The target is an annexin from the plant order Malpighiales. Its binding site spans several helices and loops, mixing nonpolar patches with charged side chains.

Target sequence: MATLVVPDSVPSPTEDSKTLMEACRGPDEEVIISILGHRNSSQRRNIRDTYQQVYNEPLTDRLYSELSDHFRRAIILWTHDPAERDAIRANEVLKGRNPQLEVIVEIVCANSPHHLQSVKQAYCALFNSSLEKDIAAVVFSLHLRKLLLGLVGSYRYDKRVVDMKFAHWESADLFEAMQTKELGYDDLIYILSTRNACELKDSFKMYEQQFKLPIYEDLKSYGGDDLTSLLKVAVQCIVCPEKHFAEVVKTSTRRLGMHDNDDDTLSGAIISRAEVDMAKVRTEYSNMFEANLDDDVAEHSFGDNTKSLIMTLLGAGV

The starting design is a two-helix minibinder of 63 residues: MEKKLYNMYRNMAKGLQMAYFEILIEVDLTQGEQEELKKLHDEMLVKLFDFFRRKIKEVEEAE

Predicted structure:
């Protein structure tokens, strides 16, 4: 369930493009948000195409030149279609000095295999490189590299038939791998990266039935090394992405001056889910934390324009 | 015997995946070559899964 609100009637892409061109002159961020924050991905694509046709420049280039700071990043990511957005986000992670590899795991595990294929195509088009090669070049930890390559390069197919004997044996393999720590990492990576979401959900269900503890809770208890952290993100994104993103929002709104990327992390999560399942994330946030997601986001120290965009994407002003 | 066949499948599939990673890390592939290799890798994994699933089902029905 999405939180994005699209009015029943919106101006044509030509009218929207003209209004956006005029708003960029100031710039008038309120007008930019009032248009783009109320258009779905198809409508935003039509606006981008029309703007390019009429003004001979990409809308995103105009936005980049006229805007700044965290708002510039947020509105440009929102303006892109989902696959281009996620390709840009993955590239940002891999170019960073302290890469938040969790973002790549989210892109892969919380979305469909079709989306991942589109992201990889967009990555090649935008950066003239492959996502897999950039991961291999930048991620030096052997197990982190294997996990990310496995998840990104996996042969995941959308097969509805699940073999319960395989699920049973995989759950036993998962348990044994968890007990052997470092020796079992290749098995964990293999299982997580080669099975579709339905197969993995069944294996995780069998794990809980056989061993009386959800695998996520087992991973949680093994401490906080980087591999274990990414495995927890992968499992939760596969099983229940709304819980994962609720935790991302909670963590990002509670950090006070500890990380310079908290605005970008929080805005990235909301932007990526506003057309997907952000209403489920909101409900799960309430269940998990006995708090209102919108109130906590509104209290975050965003700049005014970033906050206005993010609250608009959550459905504020409706 | 069913579990033994599953273990053989798992070992073959793991070996295939590790070889695929090694090529991506060690060899400078063009984008076209990478796409070709990925397609081959994915097809082989599907064929391995289907073959062993079929053999396991045959053993199960014989029992």
């Amino acid at each position: 369930m999405a939180t994005l609100v699209v009015p029943d009637s919106v101006p044509s892409p030509t009218e929207d493009s003209k209004t956006l061109m005029e708003a960029c002159r100031g710039p008038d961020e309120e007008v930019i948000i009032s248009i783009l924050g109320h258009r779905n991905s198809s409508q935003r694509r039509n606006i981008r195409d029309t703007y390019q046709q009429v003004y001979n420049e990409p809308l995103t280039d105009r936005l980049y030149s006229e805007l700044s700071d965290h708002f510039r990043r947020a509105i440009i990511l929102w303006t892109h279609d989902p696959a281009e957005r996620d390709a840009i986000r993955a590239n940002e992670v891999l170019k960073g000095r302290n890469p938040q590899l969790e973002v790549i795991v989210e892109i892969v595990c919380a979305n469909s295999p079709h989306h991942l294929q589109s992201v990889k195509q967009a990555y090649c088009a935008l950066f003239n490189s492959s996502l897999e090669k950039d991961i291999a070049a930048v991620v030096f930890s052997l197990h982190l590299r294997k996990l990310l390559l496995g998840l990104v390069g996996s042969y995941r197919y959308d097969k509805r038939v699940v073999d319960m004997k395989f699920a049973h044996w995989e759950s036993a393999d998962l348990f044994e791998a968890m007990q052997t720590k470092e020796l079992g990492y290749d098995d964990l990576i293999y299982i997580l990266s080669t099975r579709n979401a339905c197969e993995l959900k069944d294996s995780f269900k069998m794990y809980e039935q056989q061993f009386k503890l959800p695998i996520y809770e087992d991973l949680k208890s093994y401490g906080g090394d980087d591999l274990t952290s990414l495995l927890k993100v992968a499992v939760q994104c596969i099983v229940c992405p709304e819980k994962h993103f609720a935790e991302v929002v909670k963590t990002s709104t509670r950090r006070l001056g500890m990380h310079d990327n908290d605005d970008d992390t929080l805005s990235g999560a909301i932007i990526s889910r506003a057309e997907v399942d952000m209403a489920k994330v909101r409900t799960e946030y309430s269940n998990m934390f006995e708090a209102n997601l919108d109130d906590d986001v509104a209290e975050h120290s965003f700049g005014d324009n970033t906050k206005s965009l993010i609250m608009t994407l959550l459905g504020a002003g409706v | 015997m069913e579990k033994k066949l599953y273990n053989m499948y798992r070992n073959m599939a793991k070996g295939l995946q590790m070889a695929y990673f090694e090529i991506l890390i060690e060899v400078d592939l063009t984008q076209g070559e990478q796409e070709e290799l990925k397609k081959l890798h994915d097809e082989m994994l599907v064929k391995l899964f289907d073959f062993f699933r079929r053999k396991i089902k045959e053993v199960e029905e014989a029992e």

All structures and binding effects here are computed estimates, untested by experiment. Each mutant alters the template, meaning the best binder so far, and is compared with it. Mutations carry forward only when a mutant becomes the template.

Problem: Do leucine 24 to histidine and phenylalanine 49 to methionine reduce affinity?

Solution: No, predicted affinity is about the same. On the binder's first helix, His24 settles against target Glu132. On its second, Met49 loses the packing against target Phe166. These effects may offset each other.

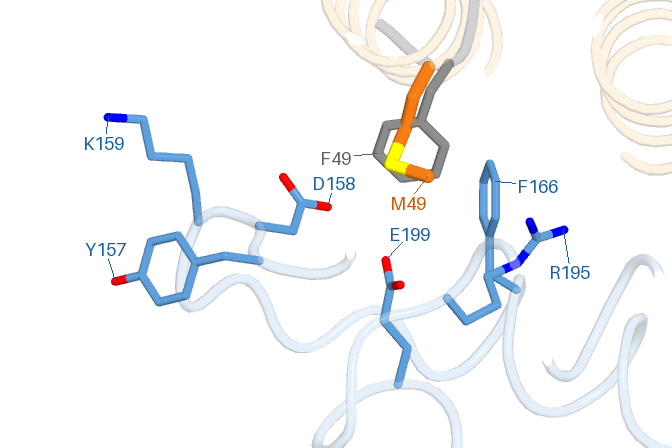
Phenylalanine 49 to methionine near target Phe166 and Glu199, with the old side chain gray, the new orange and target residues blue. Here and below, any dashes link polar atoms that lie close in one sampled model; the text counts only contacts that most of the models share.

Problem: Tyrosine 6 to arginine with phenylalanine 21 to valine: tighter, looser or the same?

Solution: Looser, as modeled. Binder Arg6 keeps target Trp169 but loses Phe166, Glu170 and the hydrogen bond to Asp173. The smaller Val21 retains only target Leu149. Losing either ring could be responsible.

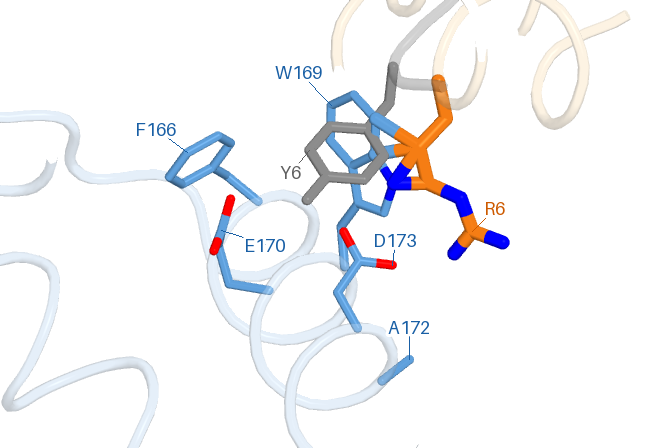
Tyrosine 6 to arginine near target Phe166, Trp169 and Asp173.

Problem: Do glutamine 17 to phenylalanine and lysine 38 to asparagine improve complementarity?

Solution: Yes, predicted binding improves greatly, and this becomes the template. Binder Phe17 trades a hydrogen bond to target Ser193 for packing against Gly150, Ile189, Tyr190 and Thr194, a largely nonpolar patch suited to a ring. Binder Asn38 removes a positive charge near target Lys120 and hydrogen-bonds to Glu132. Both mutations plausibly contribute.

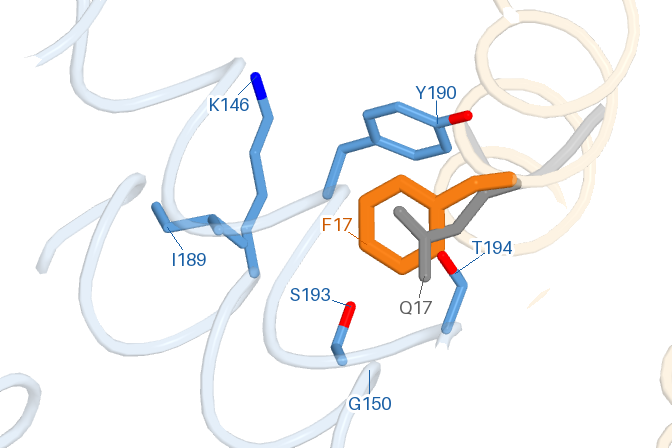
Glutamine 17 to phenylalanine near target Ile189, Tyr190 and Thr194.

Problem: Is there any benefit from phenylalanine 17 to arginine with glutamine 34 to arginine?

Solution: None, they are a large predicted liability. Binder Arg17 hydrogen-bonds to the target's Ser193 backbone but abandons Gly150, Ile189 and Tyr190, suggesting that charge suits this patch poorly. Binder Arg34 shifts from target Glu132 to Ser130.

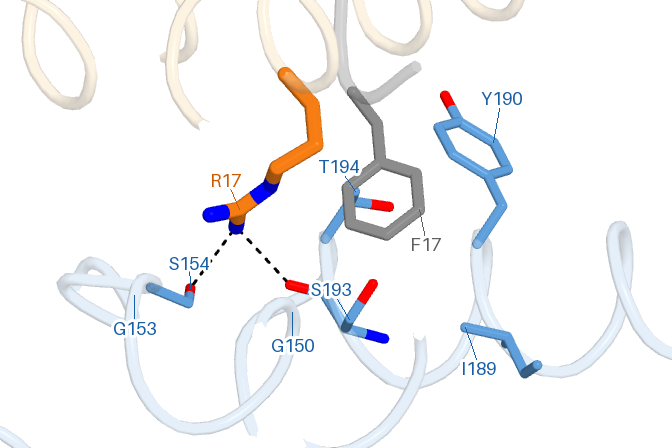
Phenylalanine 17 to arginine near target Tyr190 and Ser193.

Problem: Does the mutant with glutamine 34 to tyrosine and phenylalanine 49 to lysine retain less affinity?

Solution: Yes, it is predicted to retain less. Binder Lys49 gains a salt bridge to target Glu199 but leaves Arg160 and Val161. Binder Tyr34 adds target Ser130, while binder Asn38 loses its hydrogen bond to target Glu132. The losses apparently outweigh the gains.

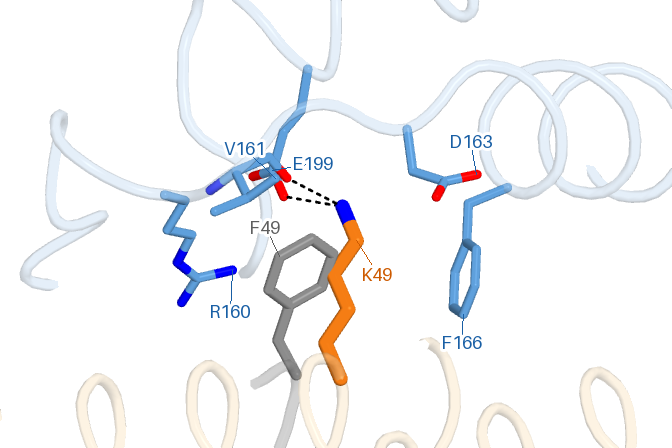
Phenylalanine 49 to lysine near target Phe166 and Glu199.

Problem: What is the verdict on tyrosine 6 to phenylalanine with tyrosine 20 to leucine?

Solution: Looser predicted binding. Lacking a hydroxyl, binder Phe6 keeps its aromatic neighbors but cannot hydrogen-bond to target Asp173. Binder Leu20 loses touch with target Gly153. Either loss could matter.

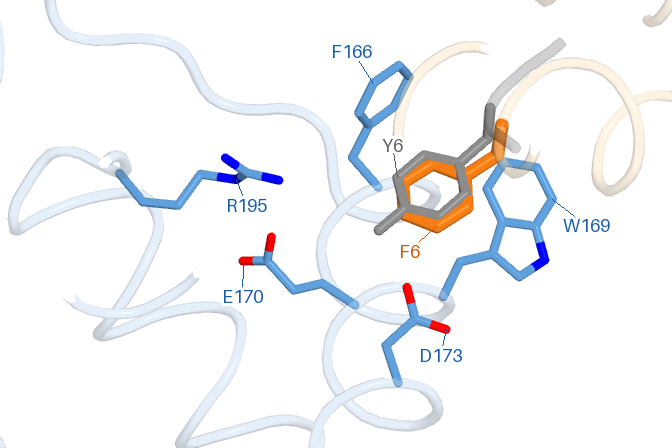
Tyrosine 6 to phenylalanine near target Trp169 and Asp173.

Problem: Do phenylalanine 17 to glutamine and asparagine 38 to threonine improve the fit?

Solution: No, modeled binding worsens. Binder Gln17 regains its hydrogen bond to target Ser193, probably poor compensation for the ring's packing. Binder Thr38 lacks the hydrogen bond to target Glu132.

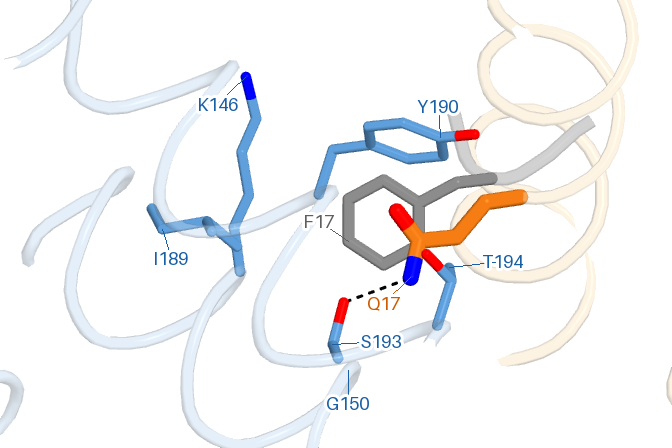
Phenylalanine 17 to glutamine near target Ser193 and Thr194.

Problem: Does binding benefit from isoleucine 25 to glutamate with leucine 45 to glutamine?

Solution: Yes, a benefit is predicted, making this the template. Binder Glu25 still lies against target Arg145 and now pairs with its positive charge, while binder Gln45 keeps contact with target Thr194. The salt bridge is the likelier cause, though neither mutation is tested alone.

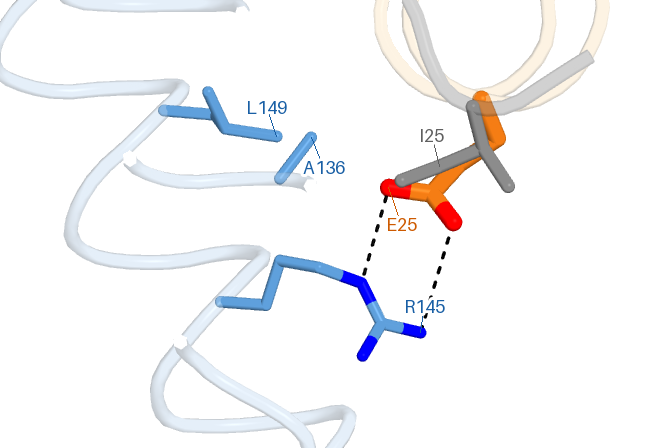
Isoleucine 25 to glutamate near target Arg145 and Leu149.

Problem: Do glutamate 35 to lysine and glutamate 43 to leucine cost affinity?

Solution: No, computed affinity holds about level. Before and after, binder position 35 only grazes target Tyr155 and position 43 has no lasting partner, which probably explains the tolerance.

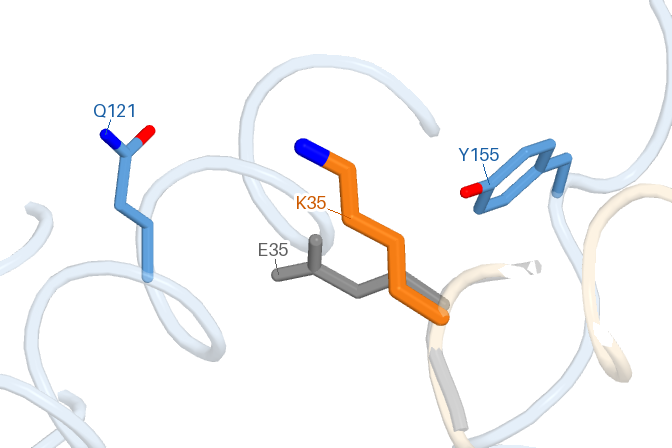
Glutamate 35 to lysine near target Gln121 and Tyr155.

Problem: Lysine 3 to arginine with phenylalanine 52 to valine: tighter, looser or unchanged?

Solution: Essentially unchanged in the model. Binder Arg3 rests on target Trp169 as the similarly long, positive lysine does, and binder position 52 remains at the fringe of target Phe166.

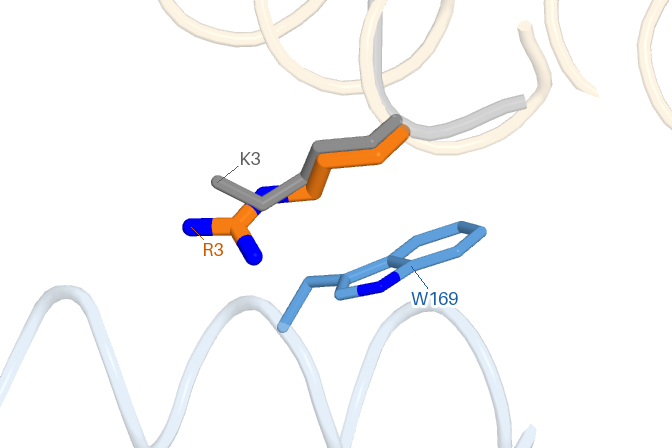
Lysine 3 to arginine near target Trp169.

Problem: Do arginine 10 to glutamate and alanine 13 to leucine make the surfaces more complementary?

Solution: No, predicted binding worsens. Binder Glu10 turns a salt bridge with target Asp173 into likely repulsion, which may outweigh new bonds to target Tyr190 and Arg195. Binder Leu13 stays against target Tyr190, though its bulk could also matter.

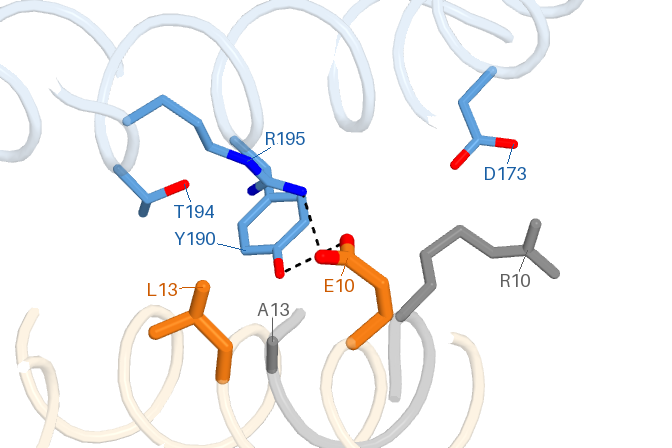
Arginine 10 to glutamate and alanine 13 to leucine near target Asp173 and Tyr190.

Problem: Is anything gained from phenylalanine 21 to methionine with glutamine 31 to asparagine?

Solution: Neither benefit nor harm is predicted. Binder Met21, still nonpolar, keeps target Lys146 and Leu149 while exchanging Leu142 for Gly150. Binder Asn31 preserves the contact with target Cys124.

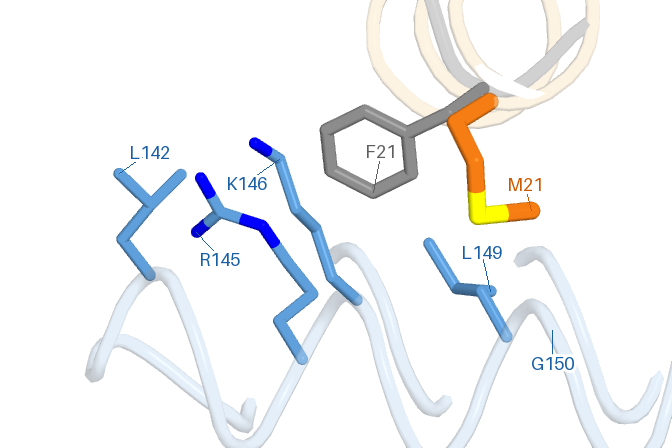
Phenylalanine 21 to methionine near target Lys146 and Leu149.

Problem: Is affinity lower with tyrosine 6 to histidine and valine 46 to tyrosine?

Solution: No, it is expected to stay similar. Binder His6, another polar ring, preserves packing against target Phe166 and Trp169 and the hydrogen bond to Asp173. Binder Tyr46 swaps target Arg160 for Tyr157.

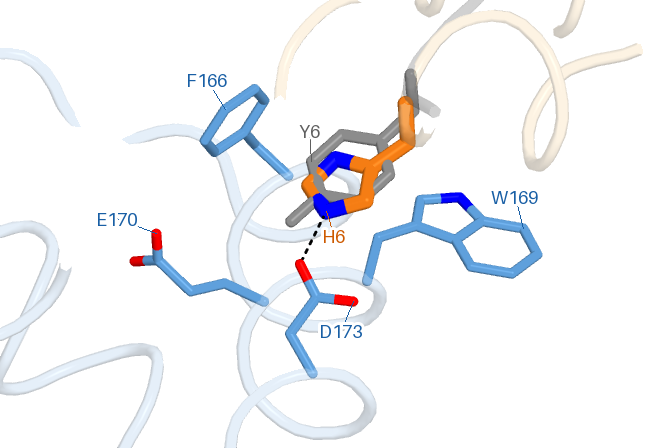
Tyrosine 6 to histidine near target Phe166, Trp169 and Asp173.

Problem: What is the verdict on phenylalanine 17 to methionine with phenylalanine 49 to aspartate?

Solution: Looser, by prediction. Binder Met17 loses target Lys146, Ile189 and Ser193. Binder Asp49 forms a salt bridge with target Lys159 but gives up Arg160, Val161 and Phe166. Reduced packing at either position could explain this.

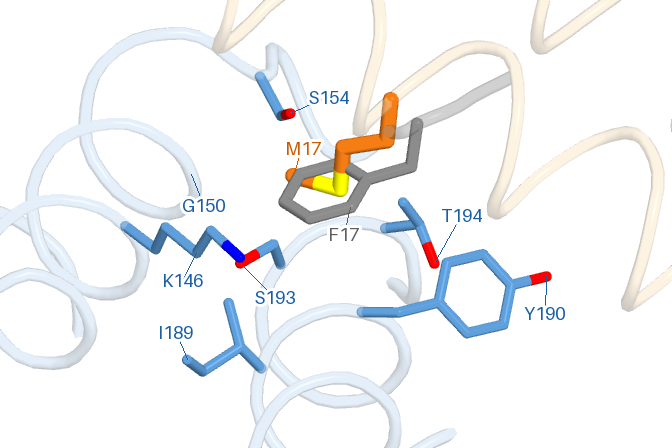
Phenylalanine 17 to methionine near target Ile189 and Tyr190.

Problem: Do alanine 13 to serine and phenylalanine 21 to leucine improve complementarity?

Solution: Yes, modeled binding improves, and this becomes the template. Binder Ser13 adds a hydrogen bond to target Tyr190, while binder Leu21 keeps target Lys146 and Leu149. Nearby, binder Tyr20 gains a hydrogen bond to the target's Gly153 backbone. The new bonds may help, but neither mutation can be credited alone.

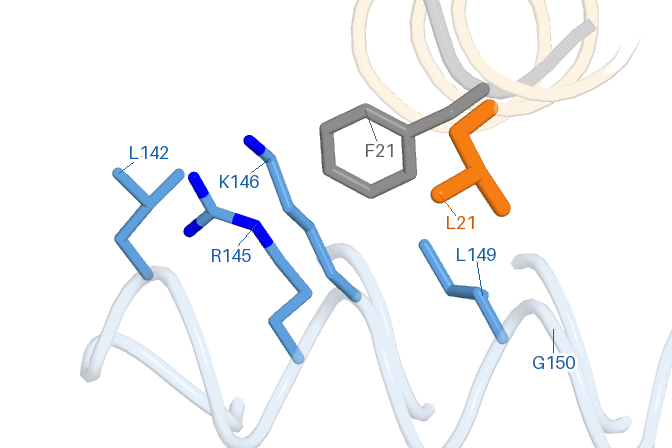
Phenylalanine 21 to leucine near target Lys146 and Leu149.

Problem: Is there any benefit from glutamine 34 to tyrosine with histidine 41 to aspartate?

Solution: None, they are a predicted liability. Binder Tyr34 adds target Ser130 and Lys133, and binder Asp41 forms a salt bridge with target Arg156. The cost may lie elsewhere: binder Tyr20 and Asn38 lose their respective hydrogen bonds to target Gly153 and Glu132.

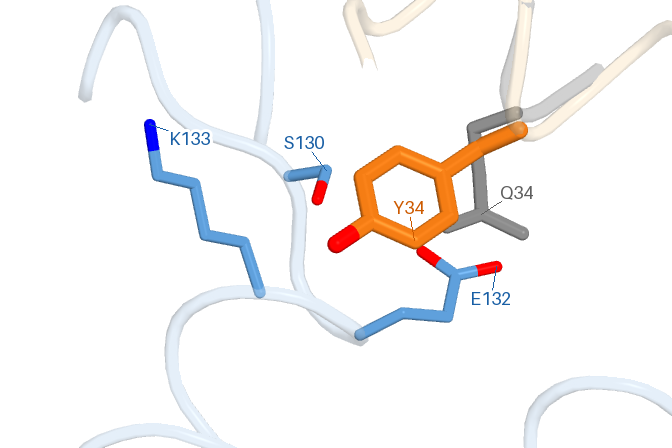
Glutamine 34 to tyrosine near target Ser130, Glu132 and Lys133.

Problem: Do leucine 24 to histidine and valine 46 to methionine reduce affinity?

Solution: No, predicted affinity is about the same. Binder His24 keeps target Leu149, and binder Met46 moves from target Lys159 to Tyr157 and Arg160, apparently an even trade.

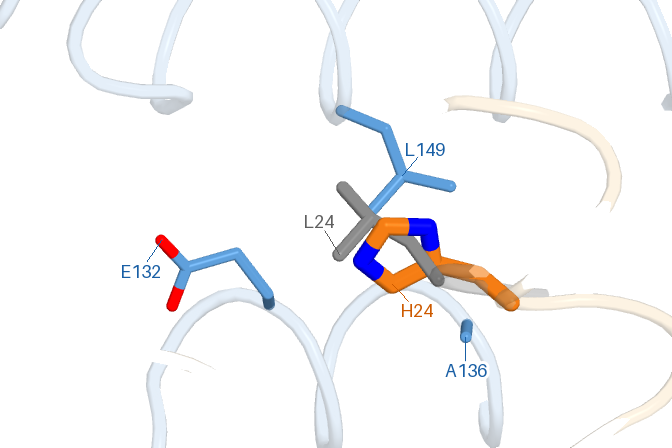
Leucine 24 to histidine near target Glu132 and Leu149.

The best design overall carries Ser13, Phe17, Leu21, Glu25, Asn38 and Gln45, and is predicted to bind far better than the start: MEKKLYNMYRNMSKGLFMAYLEILEEVDLTQGEQEELNKLHDEMQVKLFDFFRRKIKEVEEAE

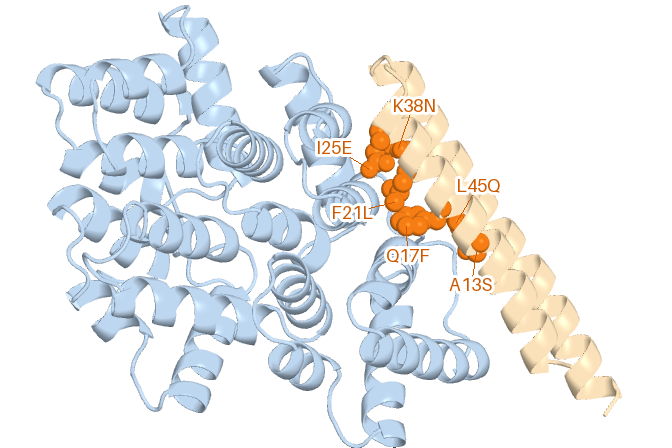
The final complex, with the target pale blue, the binder pale orange and side chains that differ from the start as orange spheres.

Because the mutations come in pairs, preferences at single positions are inferences. On the binder's first helix, the predictions favor Phe17 against target Ile189 and Tyr190, and a hydrogen-bonding ring at position 6 beside target Phe166, Trp169 and Asp173. They also favor a small hydroxyl side chain at 13, a nonpolar one larger than valine at 21, and matched charges: binder Arg10 with target Asp173, and binder Glu25 with target Arg145.

On the second helix, they favor Asn38 hydrogen-bonded to target Glu132 and a nonpolar residue at 49 near target Phe166. They disfavor charge at binder positions 17 and 49, an acid at 10 and bulky replacements at 34, even when these bring new contacts.